Designing a nanobody against a Chitinophaga protease inhibitor I42 family protein: a residue-by-residue review

The target is a protease inhibitor I42 family protein from Chitinophaga, possibly a single domain of it. Proteins of this family typically block cysteine proteases.

Target sequence: MDTIVKTIKTGSSVPVILPGMGTAGFQWFHSTENGHCIEIKPYDYTQDSIVRDAGTSNDEVFMITGVLPGHARVTFEQRRVWEKDGQIINTQTFDITVTQ

The site combines a greasy surface with a polar rim. Strand residues Pro15, Ile17, Leu18, Val61 and Met63 supply much of the nonpolar area, along with Pro19, Tyr43 and Ile50 from loops and Tyr45 from a helix. Around them lie the backbone of Ser12 and Ser13 and two acidic residues, Asp48 and Asp59.

The binder is a nanobody, numbered here sequentially along its chain rather than by an antibody scheme.

Starting binder sequence: QVQLVESGGGLVQAGGSLRLSCGASGTDGIVFLMGWYRQASGKQRELVASIFYTGSTNYADSVKGRFTISRDNAKNTVYLQMNSLKPEDTAVYYCKATIAEGPGVYAYWGQGTQVTVSS

Modelled complex:
Amino acid sequence: MDTIVKTIKTGSSVPVILPGMGTAGFQWFHSTENGHCIEIKPYDYTQDSIVRDAGTSNDEVFMITGVLPGHARVTFEQRRVWEKDGQIINTQTFDITVTQ
Amino acid sequence: QVQLVESGGGLVQAGGSLRLSCGASGTDGIVFLMGWYRQASGKQRELVASIFYTGSTNYADSVKGRFTISRDNAKNTVYLQMNSLKPEDTAVYYCKATIAEGPGVYAYWGQGTQVTVSS
Repeated sequence: MDTIVKTIKTGSSVPVILPGMGTAGFQWFHSTENGHCIEIKPYDYTQDSIVRDAGTSNDEVFMITGVLPGHARVTFEQRRVWEKDGQIINTQTFDITVTQ
Repeated sequence: QVQLVESGGGLVQAGGSLRLSCGASGTDGIVFLMGWYRQASGKQRELVASIFYTGSTNYADSVKGRFTISRDNAKNTVYLQMNSLKPEDTAVYYCKATIAEGPGVYAYWGQGTQVTVSS
């Protein structure tokens, strides 16, 4: 999968929107290299009155915010919640440059 | 500035159908969630249906099988097809859009459109 390249200013955010497979027990997990320049927060759908439903898979949305100038790499991997070393079925990588 | 413009409400007999539309304009952000909520007189606003950017949907139990939500991401527009309408579906229906823009995530509401189902 190609790496997505983003440039953001300190204080600005970029959304990461990933297709969910929660009904099959899959979730997106993330890791960062040089992550001191960014903050990553998942979006919480409870404010939209959306509850988890066995018949649906919600999108997983993560907000990446620039906090200091620098460069970071974020890797998102989709795997089963109960299998920390389980099979990764999808990967998406972001190279983030944070500018002043 | 973001504006949500709703249309399609009205008066209909029980068993009838209506189609609501709501377009979001005035944003360069990503509208990652759109939905319809309703508020009947004297009651709290409740979720009717929502649709994610990728097309997955949620429905209130009371409307499953009767209502269908869809969206056109290119137009930032959400639709609600309401079939087999019942008097208990009478409410003001509100469009909501959740948009990732600039430093954060913001929710925007339409002004609402009245749906009245007569027996």

In the starting model, binder Ile30, Phe32 and Leu33 in CDR1 and Phe52, Tyr53 and Thr54 in CDR2 cover the nonpolar surface and the loop at target Asp59. In CDR3, Lys96 and Thr98 reach target Asp48, while Ala100 and Val105 sit against Met63. All structures and outcomes here are computed, not measured: the effects are read from predicted models and judged at the interface, so real binding remains unknown. Each variant is compared with the reference, meaning the best design so far.

The first variant carries one CDR3 mutation, Gly102 to Asn. Gly102 only grazes target Ser13. The mutation is predicted to be beneficial, and the variant becomes the reference. Asn102 now lies against target Ser12, and its side chain hydrogen-bonds to the backbone of Ser13. The likely reason is that asparagine brings a polar side chain, which glycine lacks, to a polar stretch of the target.

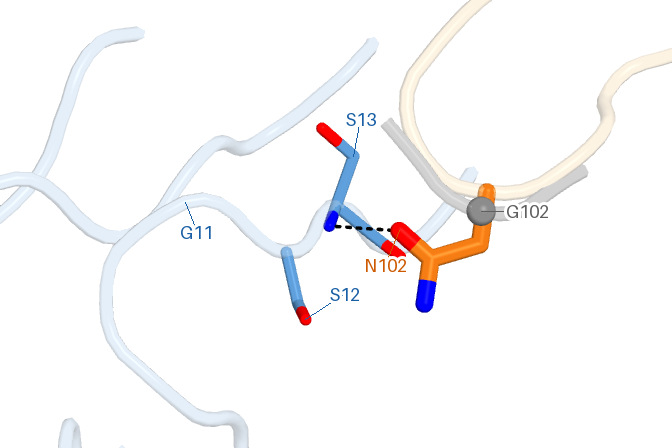
Gly102 to Asn in the binder, old side chain gray and new one orange, beside target Gly11, Ser12 and Ser13 in blue. Throughout, dashed lines are the polar contacts of just the one model drawn; the text goes by what most predictions agree on, which may be fewer bonds.

The next variant pairs two CDR2 mutations, Ser50 to Trp and Phe52 to Leu. Ser50 makes only slight contact with target Ile50, whereas Phe52 packs against Tyr45, Ile50, Asn58 and Asp59. Together they are predicted to be strongly deleterious, and the reference stays. The model settles on no reliable binding pose, so there are no new contacts to read, and the blame cannot be divided between the two.

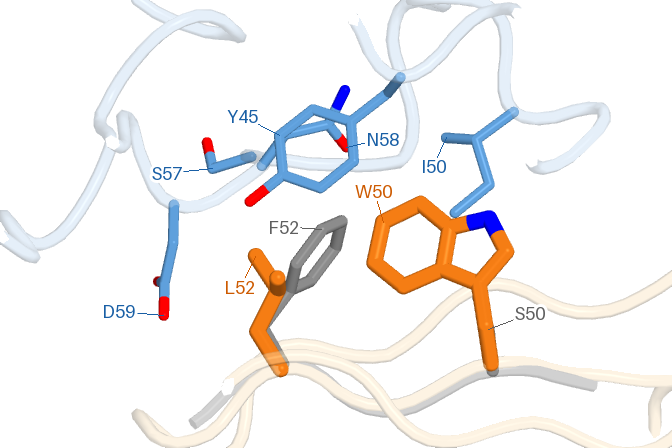
Ser50 to Trp and Phe52 to Leu, laid onto the earlier design's pose near target Tyr45, Ile50 and Asp59.

Phe52 to Leu appears again, now with Asn102 to Gly, which removes the side chain that meets target Ser12 and Ser13. This variant is expected to reduce affinity severely, and the reference is kept. Again no dependable pose emerges. Leucine is nonpolar but lacks an aromatic ring, which may matter beside Tyr45, though the pairing leaves this unproven.

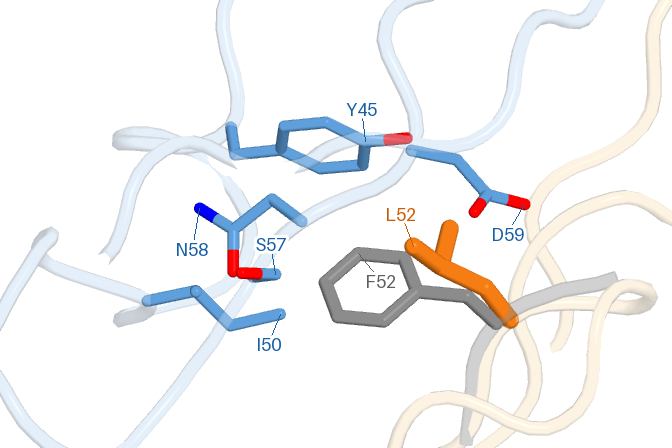
Phe52 to Leu, laid onto the earlier design's pose near target Tyr45, Ile50, Asn58 and Asp59.

Another variant joins Ile30 to Phe in CDR1 with Asn58 to Trp in CDR2. Ile30 packs on target Pro15 and Ile17; binder Asn58 lightly touches Ile50, Thr56 and the target's own Asn58. The pair is predicted to be strongly deleterious and is not carried forward. Both new side chains are larger and aromatic, so crowding is possible, but without a trustworthy pose neither can be singled out.

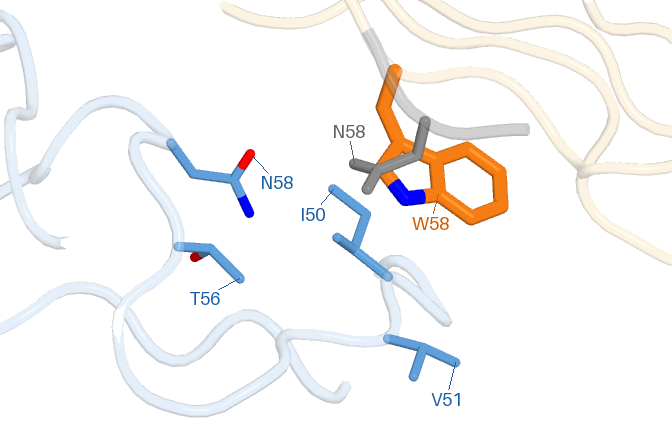
Asn58 to Trp in the binder, near target Ile50, Val51, Thr56 and Asn58.

Ile30 is next changed to Thr, together with Thr54 to Ile. Thr54 packs on target Pro19 and Asp59, and hydrogen-bonds to Asp59 through both its backbone and its side chain. A large loss of affinity is expected, and the reference is unchanged. The binding pose is lost in the model. Isoleucine cannot replace the side-chain hydrogen bond, and threonine is more polar than the isoleucine it replaces at position 30; either could contribute.

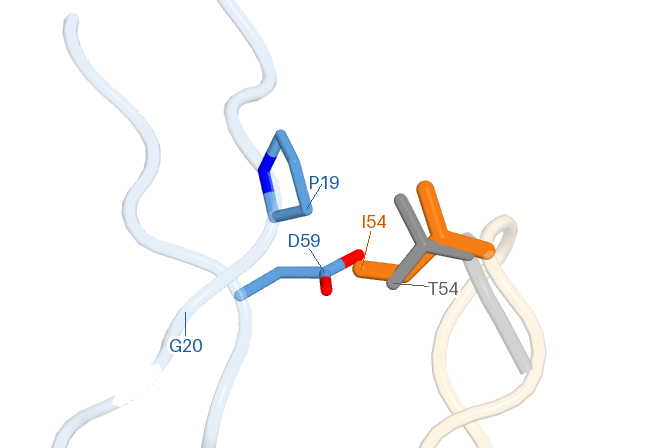
Thr54 to Ile, laid onto the earlier design's pose near target Pro19, Gly20 and Asp59.

In the variant with Phe32 to Trp and Thr57 to Gln, the CDR1 phenylalanine starts out packed on target Ile17, Tyr43, Tyr45 and Val61, while Thr57 has no steady contact. The combination is predicted to be strongly deleterious, so the reference holds. Trp32 gains Pro15 but loses Tyr45, and the whole binder shifts: Ile30 gives up Ile17 and Leu33 gives up Tyr45. Tryptophan's greater bulk may drive the shift. Gln57 touches nothing steadily either, though its part is not tested separately.

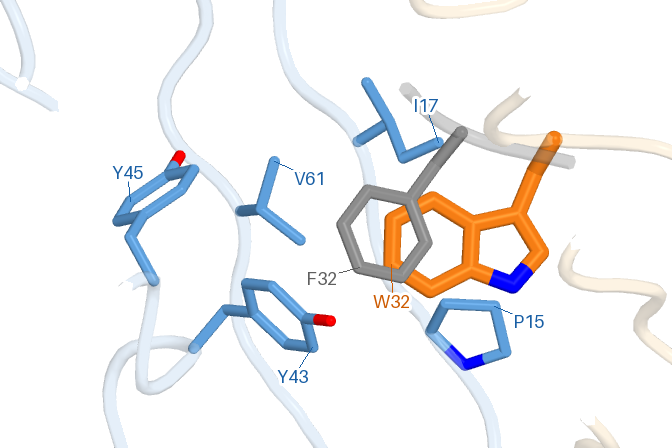
Phe32 to Trp in the binder, near target Pro15, Ile17, Tyr43, Tyr45 and Val61.

Phe32 is then changed to Asn, alongside Tyr53 to Phe. Tyr53 packs on target Ile17, and its backbone hydrogen-bonds to Asp59. This variant is also expected to reduce affinity greatly, and it is set aside. No firm pose is predicted. A small polar asparagine is a poor match for the nonpolar surroundings of Phe32 and is the likelier cause, but the second mutation keeps that uncertain.

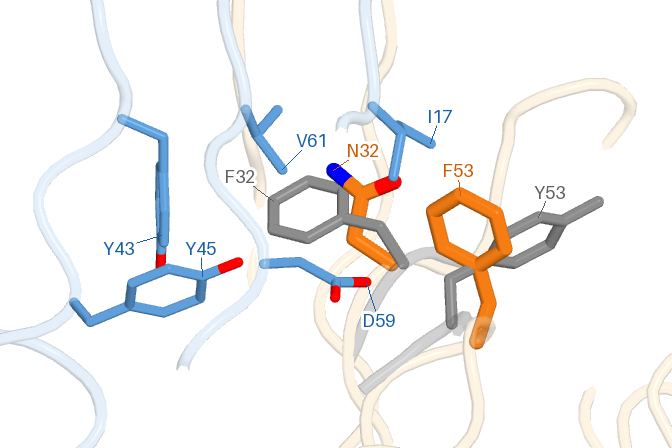
Phe32 to Asn and Tyr53 to Phe, laid onto the earlier design's pose near target Ile17, Tyr43, Tyr45 and Asp59.

Leu33 to Asn and Thr54 to Val come together in the following variant. Leu33 packs on target Tyr45, Asp48 and Ile50; Thr54 has its packing and hydrogen bonds at Pro19 and Asp59. The prediction is strongly deleterious, and the reference remains. The model offers no reliable pose. Asparagine puts polarity where a nonpolar side chain sat, and valine cannot make threonine's side-chain hydrogen bond, so the cause may lie with either or both.

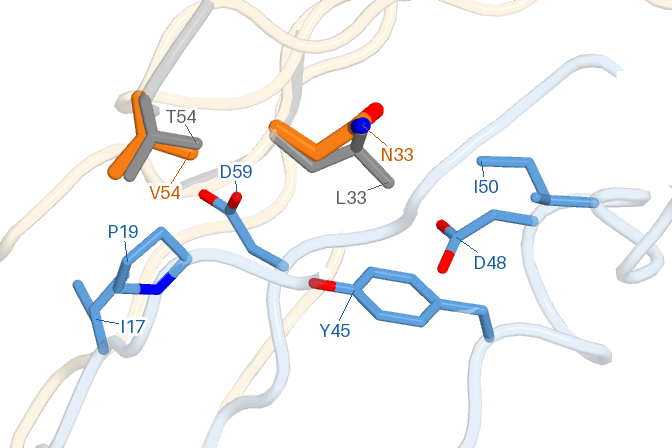
Leu33 to Asn and Thr54 to Val, laid onto the earlier design's pose near target Tyr45, Asp48, Ile50 and Asp59.

Next come Phe52 to His in CDR2 and Pro103 to Tyr in CDR3. Phe52 has the broad packing already described, and the backbone of Pro103 hydrogen-bonds to target Ser13. Affinity is expected to fall sharply, and the reference is retained. Once more the pose is not resolved. Histidine is aromatic but more polar than phenylalanine, which may suit this contact less well; the effect of Tyr103 cannot be separated.

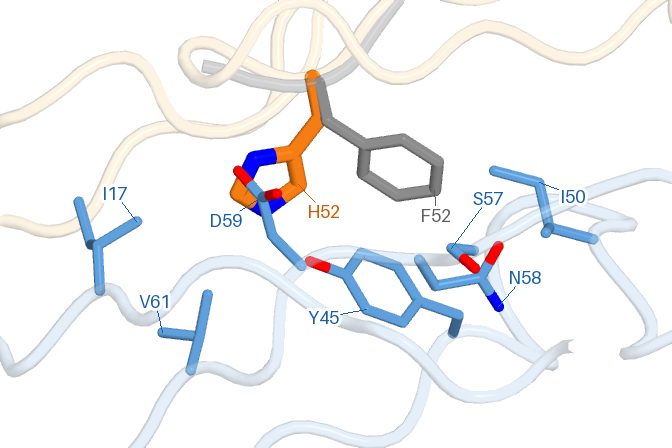
Phe52 to His, laid onto the earlier design's pose near target Tyr45, Ile50, Asn58 and Asp59.

The variant with Ser50 to Leu and Thr54 to Phe changes two CDR2 residues, one barely touching target Ile50 and the other held at Pro19 and Asp59. The pair is expected to enhance affinity and becomes the reference. Leu50 now packs on Ile50. Phe54 covers Ile17, Leu18, Pro19 and Asp59, keeping its backbone hydrogen bond to Asp59 but not the side-chain one. Added nonpolar contact probably outweighs that loss, although this variant does not say how much each mutation gives.

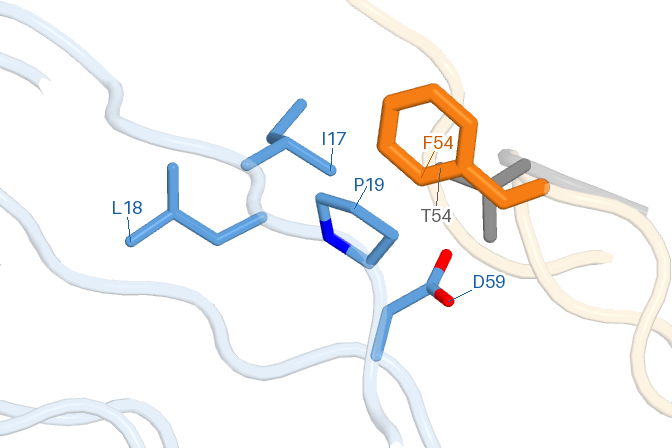
Thr54 to Phe in the binder, near target Ile17, Leu18, Pro19 and Asp59.

Phe54 is returned to Thr in a variant that also has Tyr53 to Glu. Tyr53 packs on target Ile17, with a backbone hydrogen bond to Asp59. The two are predicted to be strongly deleterious together, leaving the reference in place. Thr54 keeps only Ile17, Glu53 merely skims Pro15 and Ile17, and the pose moves. A negative charge beside nonpolar residues is a plausible part of the problem, as is the smaller side chain at 54.

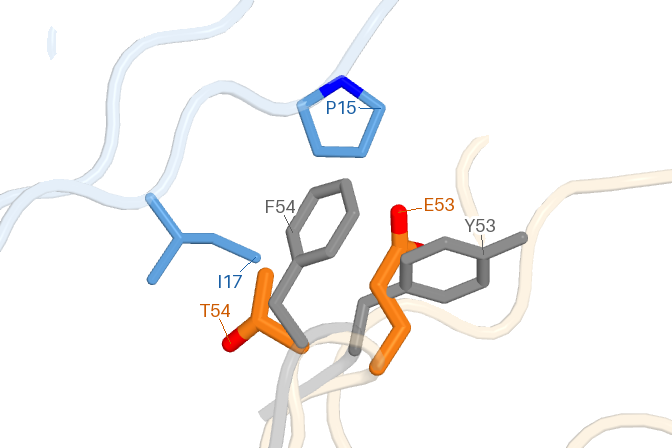
Phe54 to Thr and Tyr53 to Glu, with the old binder laid onto the new pose near target Pro15 and Ile17.

In CDR3, Asn102 to Gly is combined with Gly104 to Asp. Asn102 meets target Ser12 and the backbone of Ser13; Gly104 just reaches Met63. A strong reduction in affinity is predicted, and the reference does not change. Gly102 retains only slight contact with Ser13 and Met63, Asp104 still grazes Met63, and the Pro103 backbone bond to Ser13 disappears. Lost polar contact and a charge near Met63 are both reasonable suspects.

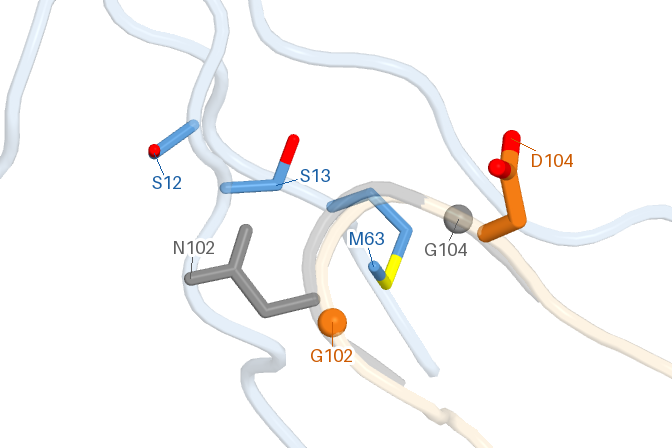
Asn102 to Gly and Gly104 to Asp in the binder, near target Ser12, Ser13 and Met63.

Thr98 to Leu and Pro103 to Asn are also tried as a pair. Thr98 packs on target Tyr43 and hydrogen-bonds to Asp48, and Pro103 has its backbone bond to Ser13. The variant is predicted to be beneficial and is carried forward as the reference. Leu98 packs on Tyr43 and Asp48. Asn103 has no steady contact, but neighboring Asn102 now forms a backbone-to-backbone hydrogen bond with Ser13. Leucine's larger nonpolar surface may help against Tyr43, yet other contacts are exchanged and the credit remains shared.

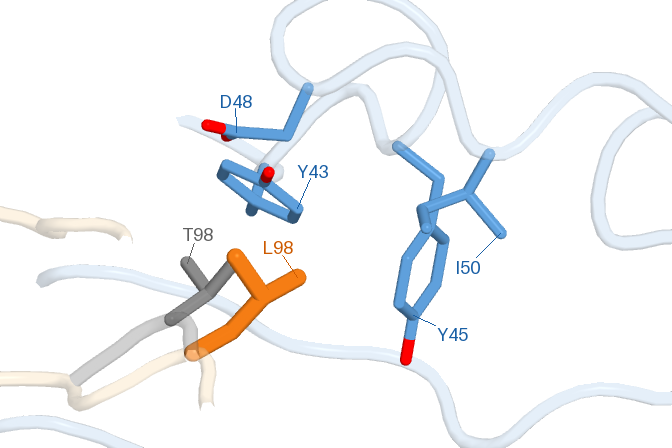
Thr98 to Leu in the binder, near target Tyr43, Tyr45, Asp48 and Ile50.

With Phe54 to Arg and Gly104 to Leu, the variant alters the aromatic residue over target Ile17, Leu18 and Pro19 and the glycine beside Met63. It is expected to reduce affinity severely and is not adopted. The model gives no reliable pose. Arginine's charge suits a nonpolar patch poorly, even with Asp59 nearby, but Leu104 could also be responsible.

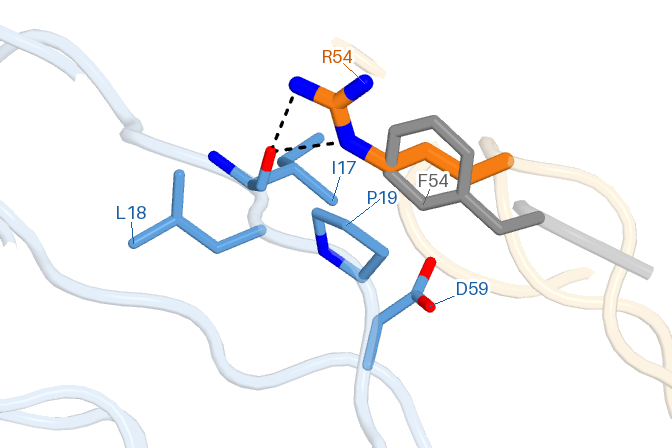
Phe54 to Arg in the binder, near target Ile17, Leu18, Pro19 and Asp59.

Asn102 to Gly is next joined by Asn103 to Pro. Asn102 holds the backbone bond to target Ser13, while Asn103 touches nothing steadily. This pair is predicted to be strongly deleterious, and the reference stands. Both new residues only brush Ser13 and Met63, and the Ser13 hydrogen bond is gone. Lys96 gains a salt bridge with Asp48, which evidently does not compensate in the prediction.

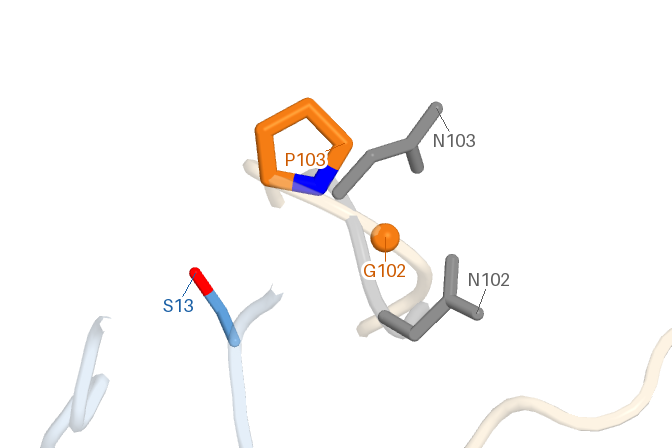
Asn102 to Gly and Asn103 to Pro in the binder, near target Ser13.

Gly104 to Glu is tested alone. Gly104 lightly touches target Met63. The mutation is predicted to be strongly deleterious, so the reference persists. Glu104 still makes only slight contact with Met63, and Val105 loses its packing there, despite a new Lys96 salt bridge with Asp48. A negative charge near nonpolar Met63 is probably unfavorable.

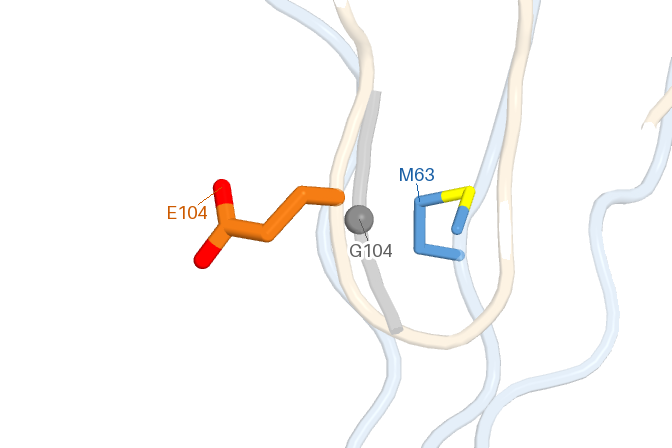
Gly104 to Glu in the binder, near target Met63.

Asn58 to Lys in CDR2 is paired with Asn103 to Pro in CDR3. Binder Asn58 barely meets the target's Asn58, and Asn103 has no steady contact. Affinity is expected to be reduced, though less drastically than with Gly104 to Glu, and the reference is kept. Lys58 only brushes Thr56 and Pro103 only brushes Ser13 and Met63. Asn102 packs on Ser12 but loses its backbone bond to Ser13, a possible reason for the decline.

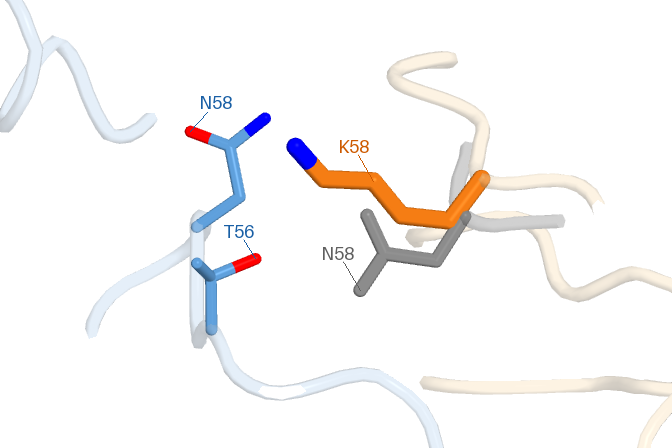
Asn58 to Lys in the binder, near target Thr56 and Asn58.

Phe54 to Thr is also examined by itself, with Leu50 left in place. Phe54 packs on target Ile17, Leu18, Pro19 and Asp59, and its backbone bonds to Asp59. The mutation is predicted to be strongly deleterious, and the reference is unchanged. Thr54 packs on Pro19 and Asp59 and regains a side-chain hydrogen bond to Asp59, but loses Ile17 and Leu18. The smaller side chain probably gives up too much nonpolar contact.

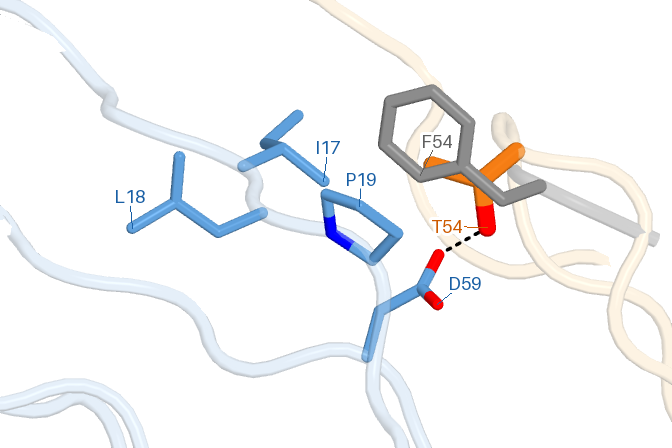
Phe54 to Thr in the binder, near target Ile17, Leu18, Pro19 and Asp59.

The best design overall is therefore the variant with Leu98 and Asn103, which also carries Asn102, Leu50 and Phe54. Its affinity is predicted to be much better than that of the starting binder.

Final binder sequence: QVQLVESGGGLVQAGGSLRLSCGASGTDGIVFLMGWYRQASGKQRELVALIFYFGSTNYADSVKGRFTISRDNAKNTVYLQMNSLKPEDTAVYYCKALIAENNGVYAYWGQGTQVTVSS

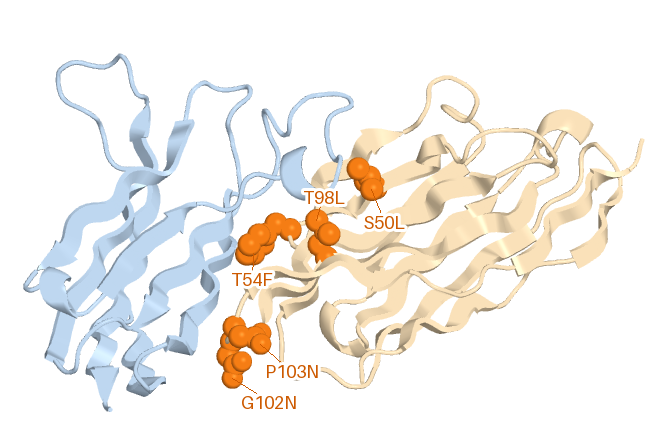
The whole final complex, target pale blue and binder pale orange, with the side chains that differ from the start shown as orange spheres.

What the predictions favor is a nonpolar CDR1 and CDR2 surface with a polar contact at its edge. Position 54 is the clearest case: a large aromatic residue over target Ile17, Leu18 and Pro19 is favored, and returning it to threonine alone is costly. Phe32 and Phe52 appear to need their aromatic, nonpolar character, and Ile30 and Leu33 their nonpolar contacts, but every change there came with another mutation. Leu50 and Leu98 fit target Ile50 and Tyr43 in the favored variants, without separate proof of their value. At 102, asparagine beside Ser12 and Ser13 helps on its own in the starting design, and every variant that restores glycine does poorly, though always with a second change. Asn103 belongs to the best design but has no steady contact, so its role is open. Position 104 is best left as glycine: glutamate alone is strongly unfavorable, and the paired aspartate and leucine variants also fail. Above all, avoid placing charge against the nonpolar surface, and do not count on a new salt bridge to Asp48 to make up for contacts lost elsewhere.